The starting design is an 84-residue helical minibinder that lays its first two helices across a largely hydrophobic patch of its target, the Na+-translocating membrane potential-generating system MpsC domain-containing protein from Bacillaceae.

Target sequence: MEPISKKKIATLYTQISQEIFNVGVNTQKIDIIDNKILILAQSKRMPALEALSEEYRELVMSLDAALSTKYKKMLKQKVELLFDIQVTSLFRDYDPVTENSCTVICFK

Starting binder: MARELKQLLNLAKMAGKEDDSYLALLIAQVAVAYIKKYGITSKHDEESNLSKKDKELVKEIIKVVENGVDVNIAIKRLKKIVNQ

Predicted structure:
């Protein structure tokens, strides 16, 4: 069992972003407040989705949602295994206009 | 350009490993949309840097998406293709 660490969280977050979205993470700010982990990050939108965002808007939105769900599942699993905690809720949103994301992991 | 398609193919392979049929179908549809808009080969020097296996995967994805007689059949075929 490892203690909760901002550095280890940043590493997991970046690994998942690279694996799913094939993009890097430019900046990360991570806060641990009581039983919550807050991750504010900036990363480029996946180039294929950016290229299709106007003409194939609804299809792109559907894939964005499915990838976000996959991201949340992977992050939950890796965080639970690494820190031996139980994630009770995980929230995530990505703003493609500003390329900012917000992730909140609630655990016990 | 070819980088974008390779990213989509890598995502499709990931969805196949996870046995995520719905995600695999969405990725295939996006890949077909991308190919329709931009192609897989450019005129000369922008030749795809896709591997021979990746090019075969693209062809099979197009067949599955365009021959979509039944979504359940399409999903089963996509799972088989992306797990090769």
């Amino acid at each position: 069992m490892e203690p909760i660490s901002k550095k280890k969280i940043a590493t997991l977050y970046t690994q998942i972003s690279q694996e799913i979205f094939n993009v890097g993470v430019n900046t990360q700010k991570i806060d641990i407040i009581d039983n919550k982990i807050l991750i504010l990050a900036q990363s480029k939108r996946m180039p294929a989705l950016e290229a299709l965002s106007e003409e194939y808007r609804e299809l792109v939105m559907s894939l964005d949602a499915a990838l976000s769900t996959k991201y949340k599942k992977m992050l939950k699993q890796k965080v639970e295994l690494l820190f031996d905690i139980q994630v009770t809720s995980l929230f995530r949103d990505y703003d493609p206009v500003t390329e900012n994301s917000c992730t909140v992991i609630c655990f016990k | 350009m070819a980088r974008e398609l390779k990213q989509l193919l890598n995502l499709a392979k990931m969805a196949g490993k996870e046995d995520d049929s719905y995600l695999a179908l969405l990725i295939a549809q996006v890949a077909v949309a991308y190919i329709k808009k931009y192609g897989i080969t450019s005129k000369h020097d922008e030749e795809s840097n896709l591997s021979k296996k990746d090019k075969e995967l693209v062809k099979e994805i197009i067949k599955v998406v365009e021959n979509g007689v039944d979504v359940n059949i399409a999903i089963k075929r996509l799972k088989k293709i992306v797990n090769q």

Every structure and binding outcome here comes from computation, not measurement.

Binder helix 1 reaches target M46, P47 and A48. Helix 2 runs along target L52, L59 and L63, presenting its own L26, V30 and Y34. Salt bridges flank the patch, joining binder E18 to target K70 and binder K37 to target E55. Each round modifies the best design so far, called the reference. Residues belong to the binder unless marked as the target's.

## Round 1: Q7V and I61L

Is the Q7V, I61L variant predicted to improve on the starting design? Yes, and it becomes the reference.

On helix 1, Q7 rests against target N22. V7 keeps that contact and adds target M46, a suitable partner for a nonpolar side chain. Position 61, on helix 4, makes no lasting contact in either form, so valine is the likelier contributor, though neither substitution is tested alone.

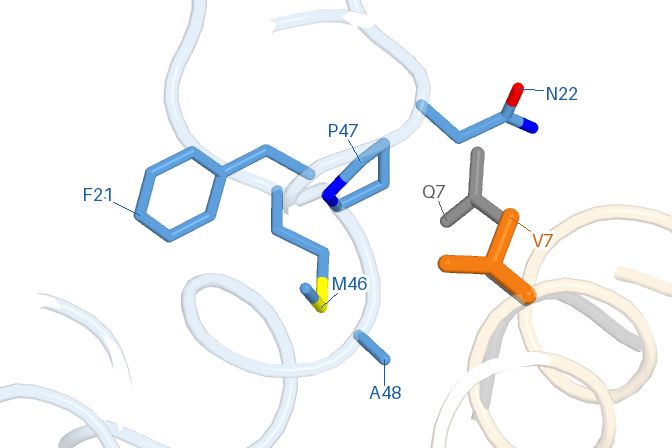
Q7V near target N22, M46 and P47, with the old side chain gray, the new one orange and target residues blue. These views use one predicted model apiece and draw its polar contacts as dashes; some don't hold up in repeat predictions, and the text doesn't count them.

## Round 2: D20E, V30I and K37W

Do D20E, V30I and K37W do anything to predicted binding? Yes, they weaken it greatly.

In the reference, D20 pairs with target K70, K37 pairs with target E55, and V30 nestles against target L59 and L63. The variant cannot be placed reliably on the target. Tryptophan cannot supply lysine's charge, which is one possible cause.

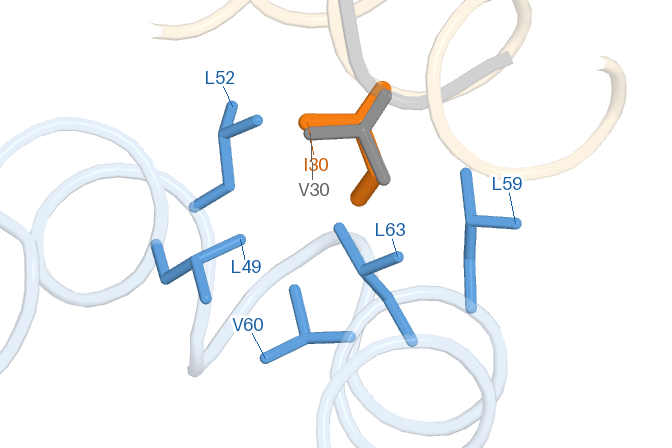
V30I among target L49, L52, L59 and L63.

## Round 3: E4V and Q29F

How does the E4V, Q29F variant stack up against the reference? It falls behind in predicted binding.

V4 still meets target P47 and A48, and F29 still meets target L59, so the greasier side chains find no new partners. Elsewhere, Y38 gains a hydrogen bond, but V7, L11 and Y34 lose target M46, L67 and A48 respectively, suggesting a less snug fit.

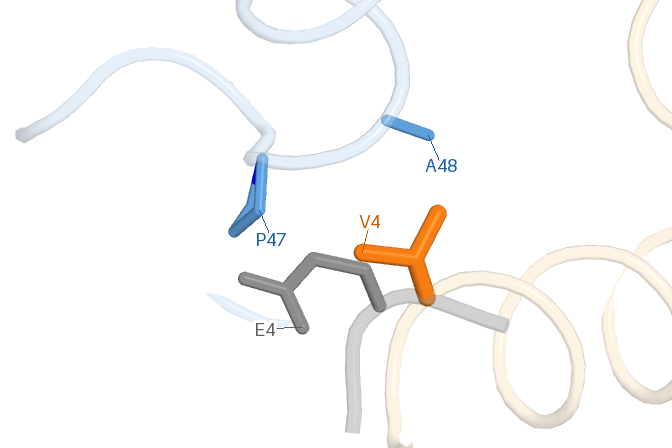
E4V beside target P47 and A48.

## Round 4: M14Q, E18Y and Q29Y

How tightly is the M14Q, E18Y, Q29Y variant expected to bind? Far more weakly than the reference.

M14 leans on target K70 while E18, in the following loop, balances its charge. Q14 only grazes target E19. Y18 touches target K70 and hydrogen-bonds to target E19, but the salt bridge is gone. Y29 stays on target L59. The changes around the lysine may account for the loss.

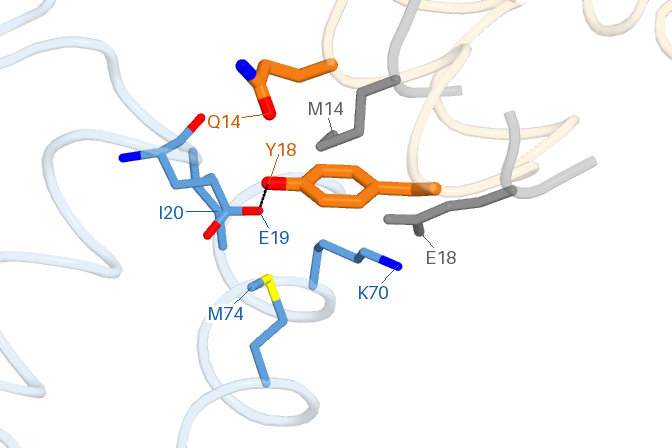
E18Y and M14Q near target E19, I20 and K70.

## Round 5: D20N and L26V

Do D20N and L26V sacrifice binding strength? Yes, a great deal of it in the prediction.

Asparagine removes the charge that D20 offers target K70, and valine shortens the side chain lying against target S62 and L63. Either could matter, but the modelled placement is too uncertain to reveal new contacts.

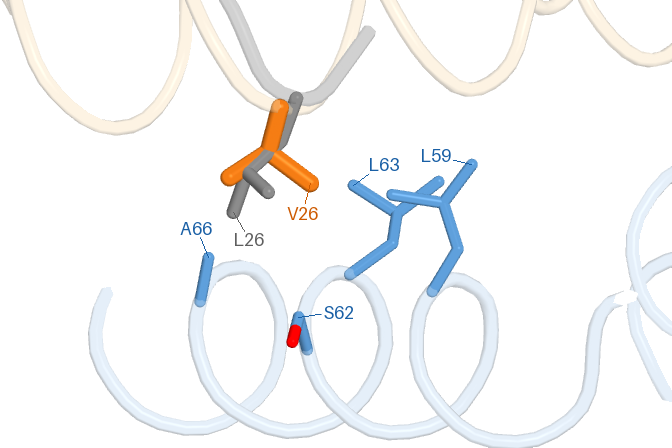
L26V near target L59, S62, L63 and A66.

## Round 6: L26V and A33M

Is L26V paired with A33M a predicted improvement? No, it is a large step backward.

V26 retains target S62 and L63, and M33 retains target Y56, so the contacts do not explain the drop. Valine suits a helix less well than leucine, and methionine needs more room than alanine. Both are possible costs.

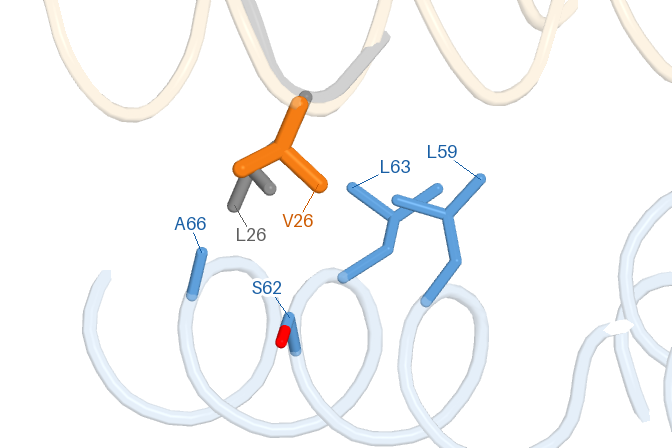
L26V facing target S62 and L63, with L59 and A66 alongside.

## Round 7: L8A, L11I and L26A

Do L8A, L11I and L26A affect binding at all? Yes, they are predicted to strengthen it, and this variant becomes the reference.

A8 gives up leucine's contact with target A48, and I11 moves to that residue from target I20, M46 and L67. V7 takes over target P47 and A48 from E4, while M14 gains target M46. A26 only brushes the target. Helix 1 appears to settle differently, perhaps outweighing the contact lost at position 26.

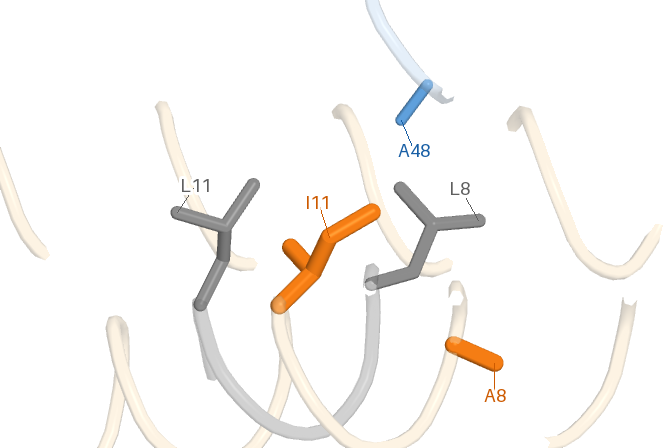
L11I and L8A near target A48, with the old binder laid onto the new pose.

## Round 8: I11L and A33Y

Where does the I11L, A33Y variant stand against the new reference? Far behind it in predicted binding.

Position 11 touches target A48 either way. A33 sits against target L52 and Y56, whereas Y33 meets target Y56 and L59. Both methionine and tyrosine at this position accompany large losses, which suggests that helix 2 needs a small residue here to lie close.

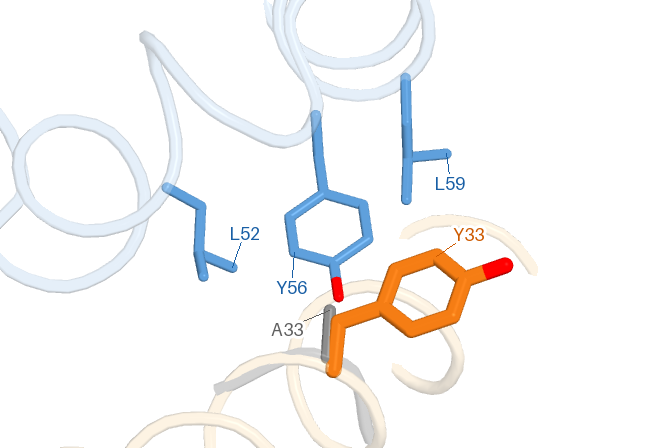
A33Y among target L52, Y56 and L59.

## Round 9: N49D and A74T

How does the N49D, A74T variant bind compared with the reference? About equally in the prediction, so the reference stays.

Position 49 lies in a loop and position 74 on helix 5. Neither engages the target steadily before or after, consistent with the neutral result.

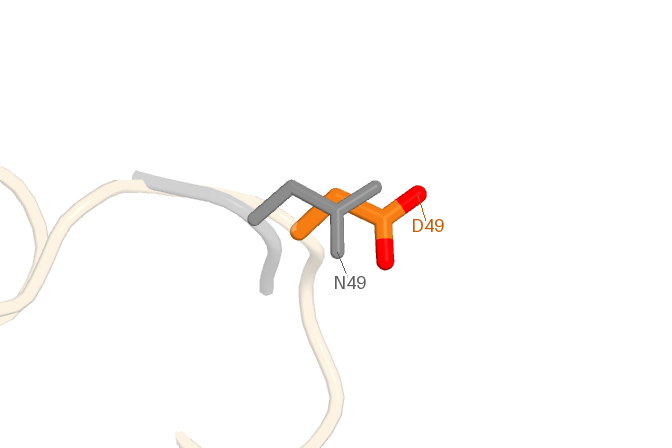
N49D, with no target residue close enough to draw.

## Round 10: V7I and Y34F

Do V7I and Y34F cost binding strength? Yes, predicted binding weakens.

I7 keeps target P47 and A48, and F34 keeps target A48 and A51. The contacts offer no explanation, and this round cannot separate the added carbon at position 7 from the missing hydroxyl at position 34.

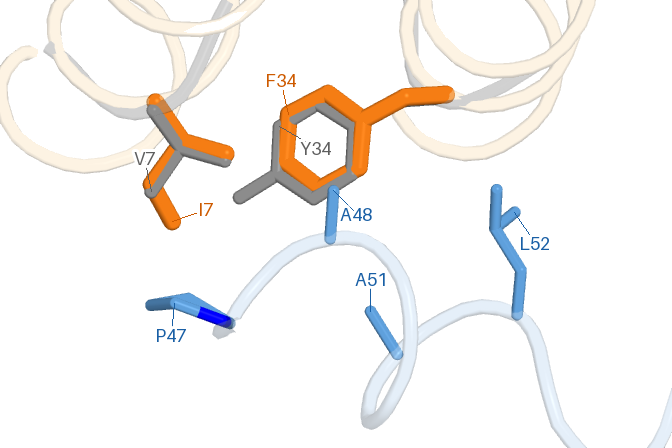
Y34F and V7I near target P47, A48, A51 and L52.

## Round 11: I11L and A26L

Is the I11L, A26L variant expected to improve on the reference? Yes, by a wide margin, and it is carried forward.

L11 stays on target A48. Where A26 merely skims target L59 and L63, L26 fits against target S62 and L63, plausibly burying more nonpolar surface. The design now differs from the round 1 reference only by L8A, so its predicted lead over that design belongs to the smaller residue at position 8.

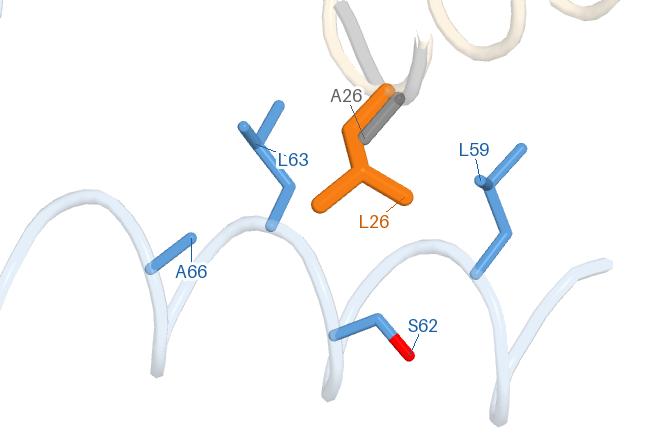
A26L beside target L59, S62, L63 and A66.

## Round 12: N10T, V30F and Y38I

Do N10T, V30F and Y38I change predicted binding? Yes, they weaken it sharply.

T10 gains a hydrogen bond to target N22, and F30 adds target A48, L52 and V60 to valine's partners. However, I38 loses tyrosine's hold on target A51, and I27, Q29 and A33 also shed contacts. The large ring may prop helix 2 away from the surface even as it touches more residues itself.

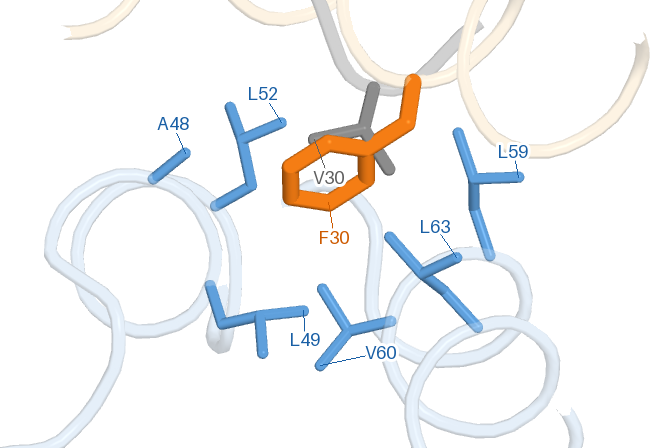
V30F among target A48, L49, L52, L59, V60 and L63.

## Round 13: E18D, L26S and K37T

How does the E18D, L26S, K37T variant compare with the reference? It is predicted to trail far behind.

D18 preserves the salt bridge to target K70, but small, polar S26 hardly reaches the surface that leucine covers. T37 touches target L52 while losing lysine's salt bridge to target E55 and hydrogen bond to the target A51 backbone. Both helix 2 substitutions are plausible causes.

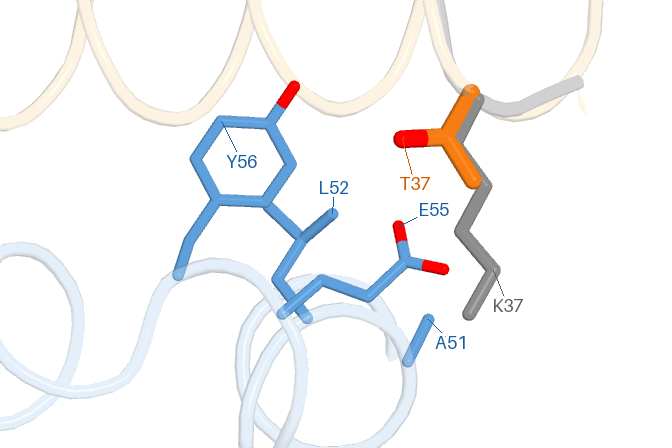
K37T near target A51, L52, E55 and Y56.

## Round 14: A33P, Y34F and K37F

How well is the A33P, Y34F, K37F variant expected to bind? Much more weakly than the reference.

The original residues cover target A48, A51, L52, E55 and Y56, but no dependable arrangement emerges for the variant. Proline tends to disrupt helices, and phenylalanine cannot form lysine's salt bridge, so shape and charge may both suffer.

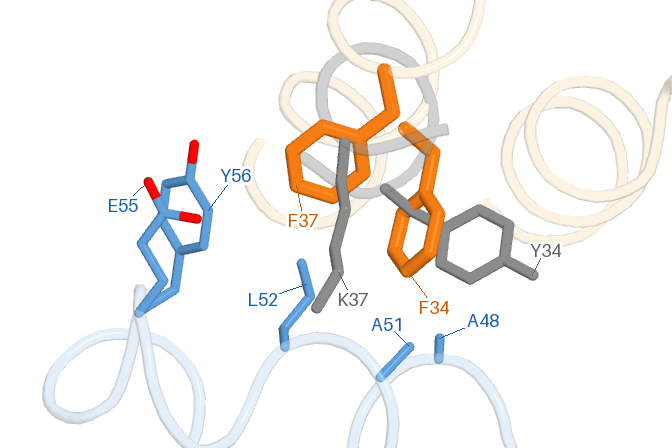
Y34F and K37F near target A48, A51, L52, E55 and Y56.

## Round 15: V7I, L11M and Y38M

Do V7I, L11M and Y38M sacrifice binding strength? No, predicted strength is roughly preserved, and the reference stays.

I7 holds target P47 and A48, and M11 holds target A48, as their nonpolar predecessors do. M38 lets go of target A51, but K37 now rests against that residue, perhaps compensating.

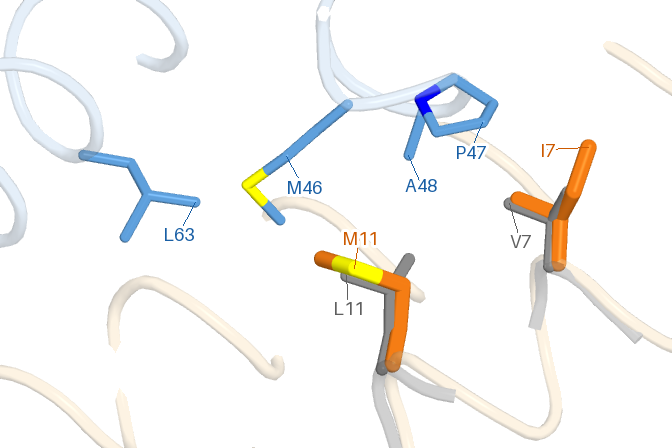
V7I and L11M near target M46, P47, A48 and L63.

## Round 16: I27V and Y38M

Are I27V and Y38M a predicted improvement? No, the variant is about equal and is not kept.

The shorter V27 scarcely reaches target L63, and M38 again leaves target A51. K37 trades its hydrogen bond to target A51 for simple contact, and M14 gains target L67. The interface seems able to absorb these small rearrangements.

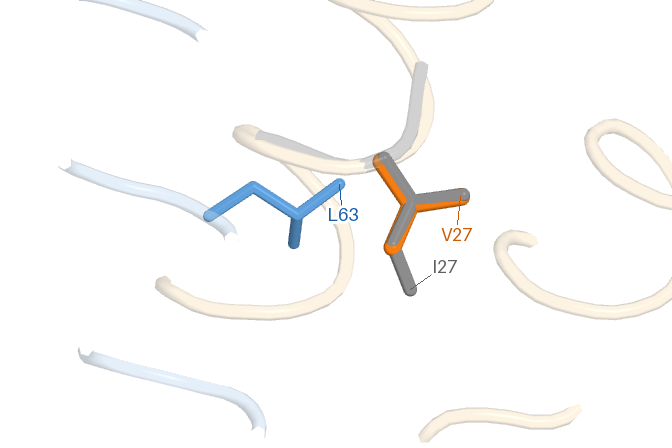
I27V beside target L63.

## Round 17: V30W and K37R

Do V30W and K37R have any effect on binding? Yes, they weaken it severely in the prediction.

W30 leaves target L59 and reaches target M46 and A48, hydrogen-bonding to the latter's backbone. V7 and L11 both lose target A48, as though tryptophan crowds out helix 1. R37 keeps the hydrogen bond to target A51 but, despite its charge, loses the salt bridge to target E55.

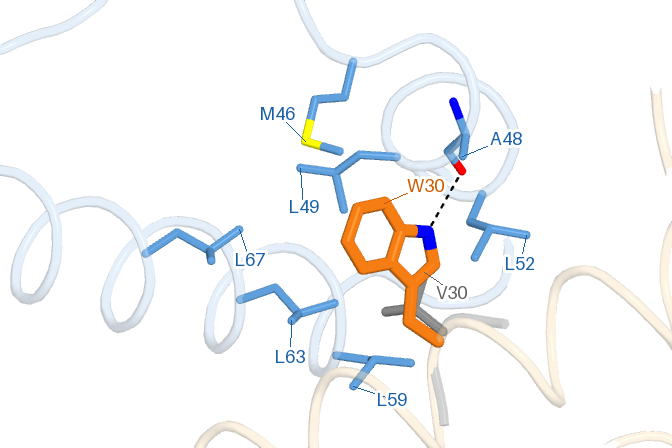
V30W among target M46, A48, L49, L52 and L63.

## Round 18: L11I, V30K and K37Y

How does the L11I, V30K, K37Y variant stack up? Far behind the reference in predicted binding.

Its position on the target is uncertain, so only chemistry can guide us. K30 brings a charge to the spot where valine meets target L49, L59 and L63, while Y37 removes the charge facing target E55. L11I, beside target A48, is the mildest of the changes.

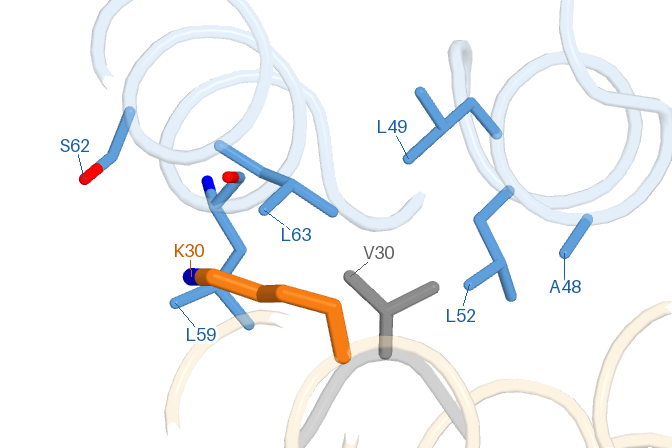
V30K near target L49, L52, L59 and L63.

## Round 19: V7I and D45L

How does the V7I, D45L variant bind relative to the reference? Much the same in the prediction, and neither substitution is kept.

I7 retains target P47 and A48, and position 45 on helix 3 has no stable contact either way. V7I again appears in a neutral variant, which points indirectly to Y34F as the cost in round 10.

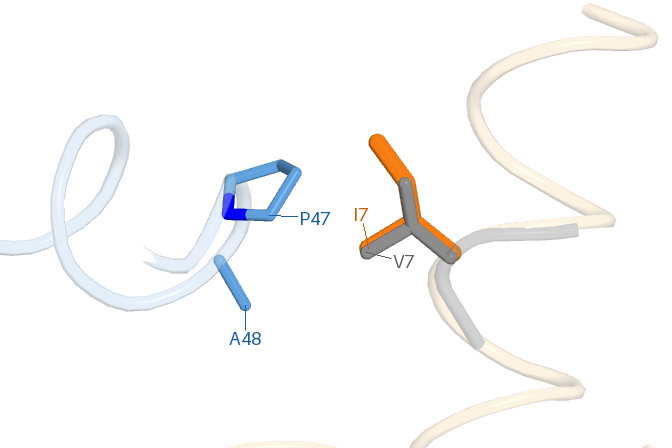
V7I beside target P47 and A48.

## The resulting design

The best design is the round 11 variant, predicted to bind far better than the start. It carries Q7V, L8A and I61L.

Final binder: MARELKVALNLAKMAGKEDDSYLALLIAQVAVAYIKKYGITSKHDEESNLSKKDKELVKELIKVVENGVDVNIAIKRLKKIVNQ

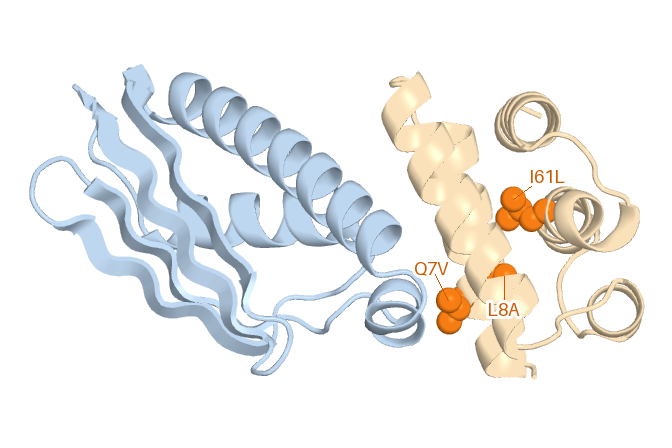
The whole final complex, with the target pale blue, the binder pale orange and side chains that differ from the start as orange spheres.

## What the target wants

The predictions favor a closely fitted nonpolar face on helix 2: L23 against target A66 and L67, leucine at 26 against target S62 and L63, compact valine at 30 among the target's leucines, and alanine at 33. Tyrosine appears preferable at 34. On helix 1, they favor alanine at 8 and medium-sized nonpolar residues at 7 and 11 around target P47 and A48, with M14 on target M46. At the edges, they favor an acidic residue near target K70 and lysine at 37 for target E55 and the target A51 backbone. Positions 27 and 38 seem more forgiving.

Because the substitutions come in groups, the warnings are inferences. The predictions disfavor bulk or charge at 30, large residues or proline at 33, shorter or polar residues at 26, and the loss of either flanking salt bridge.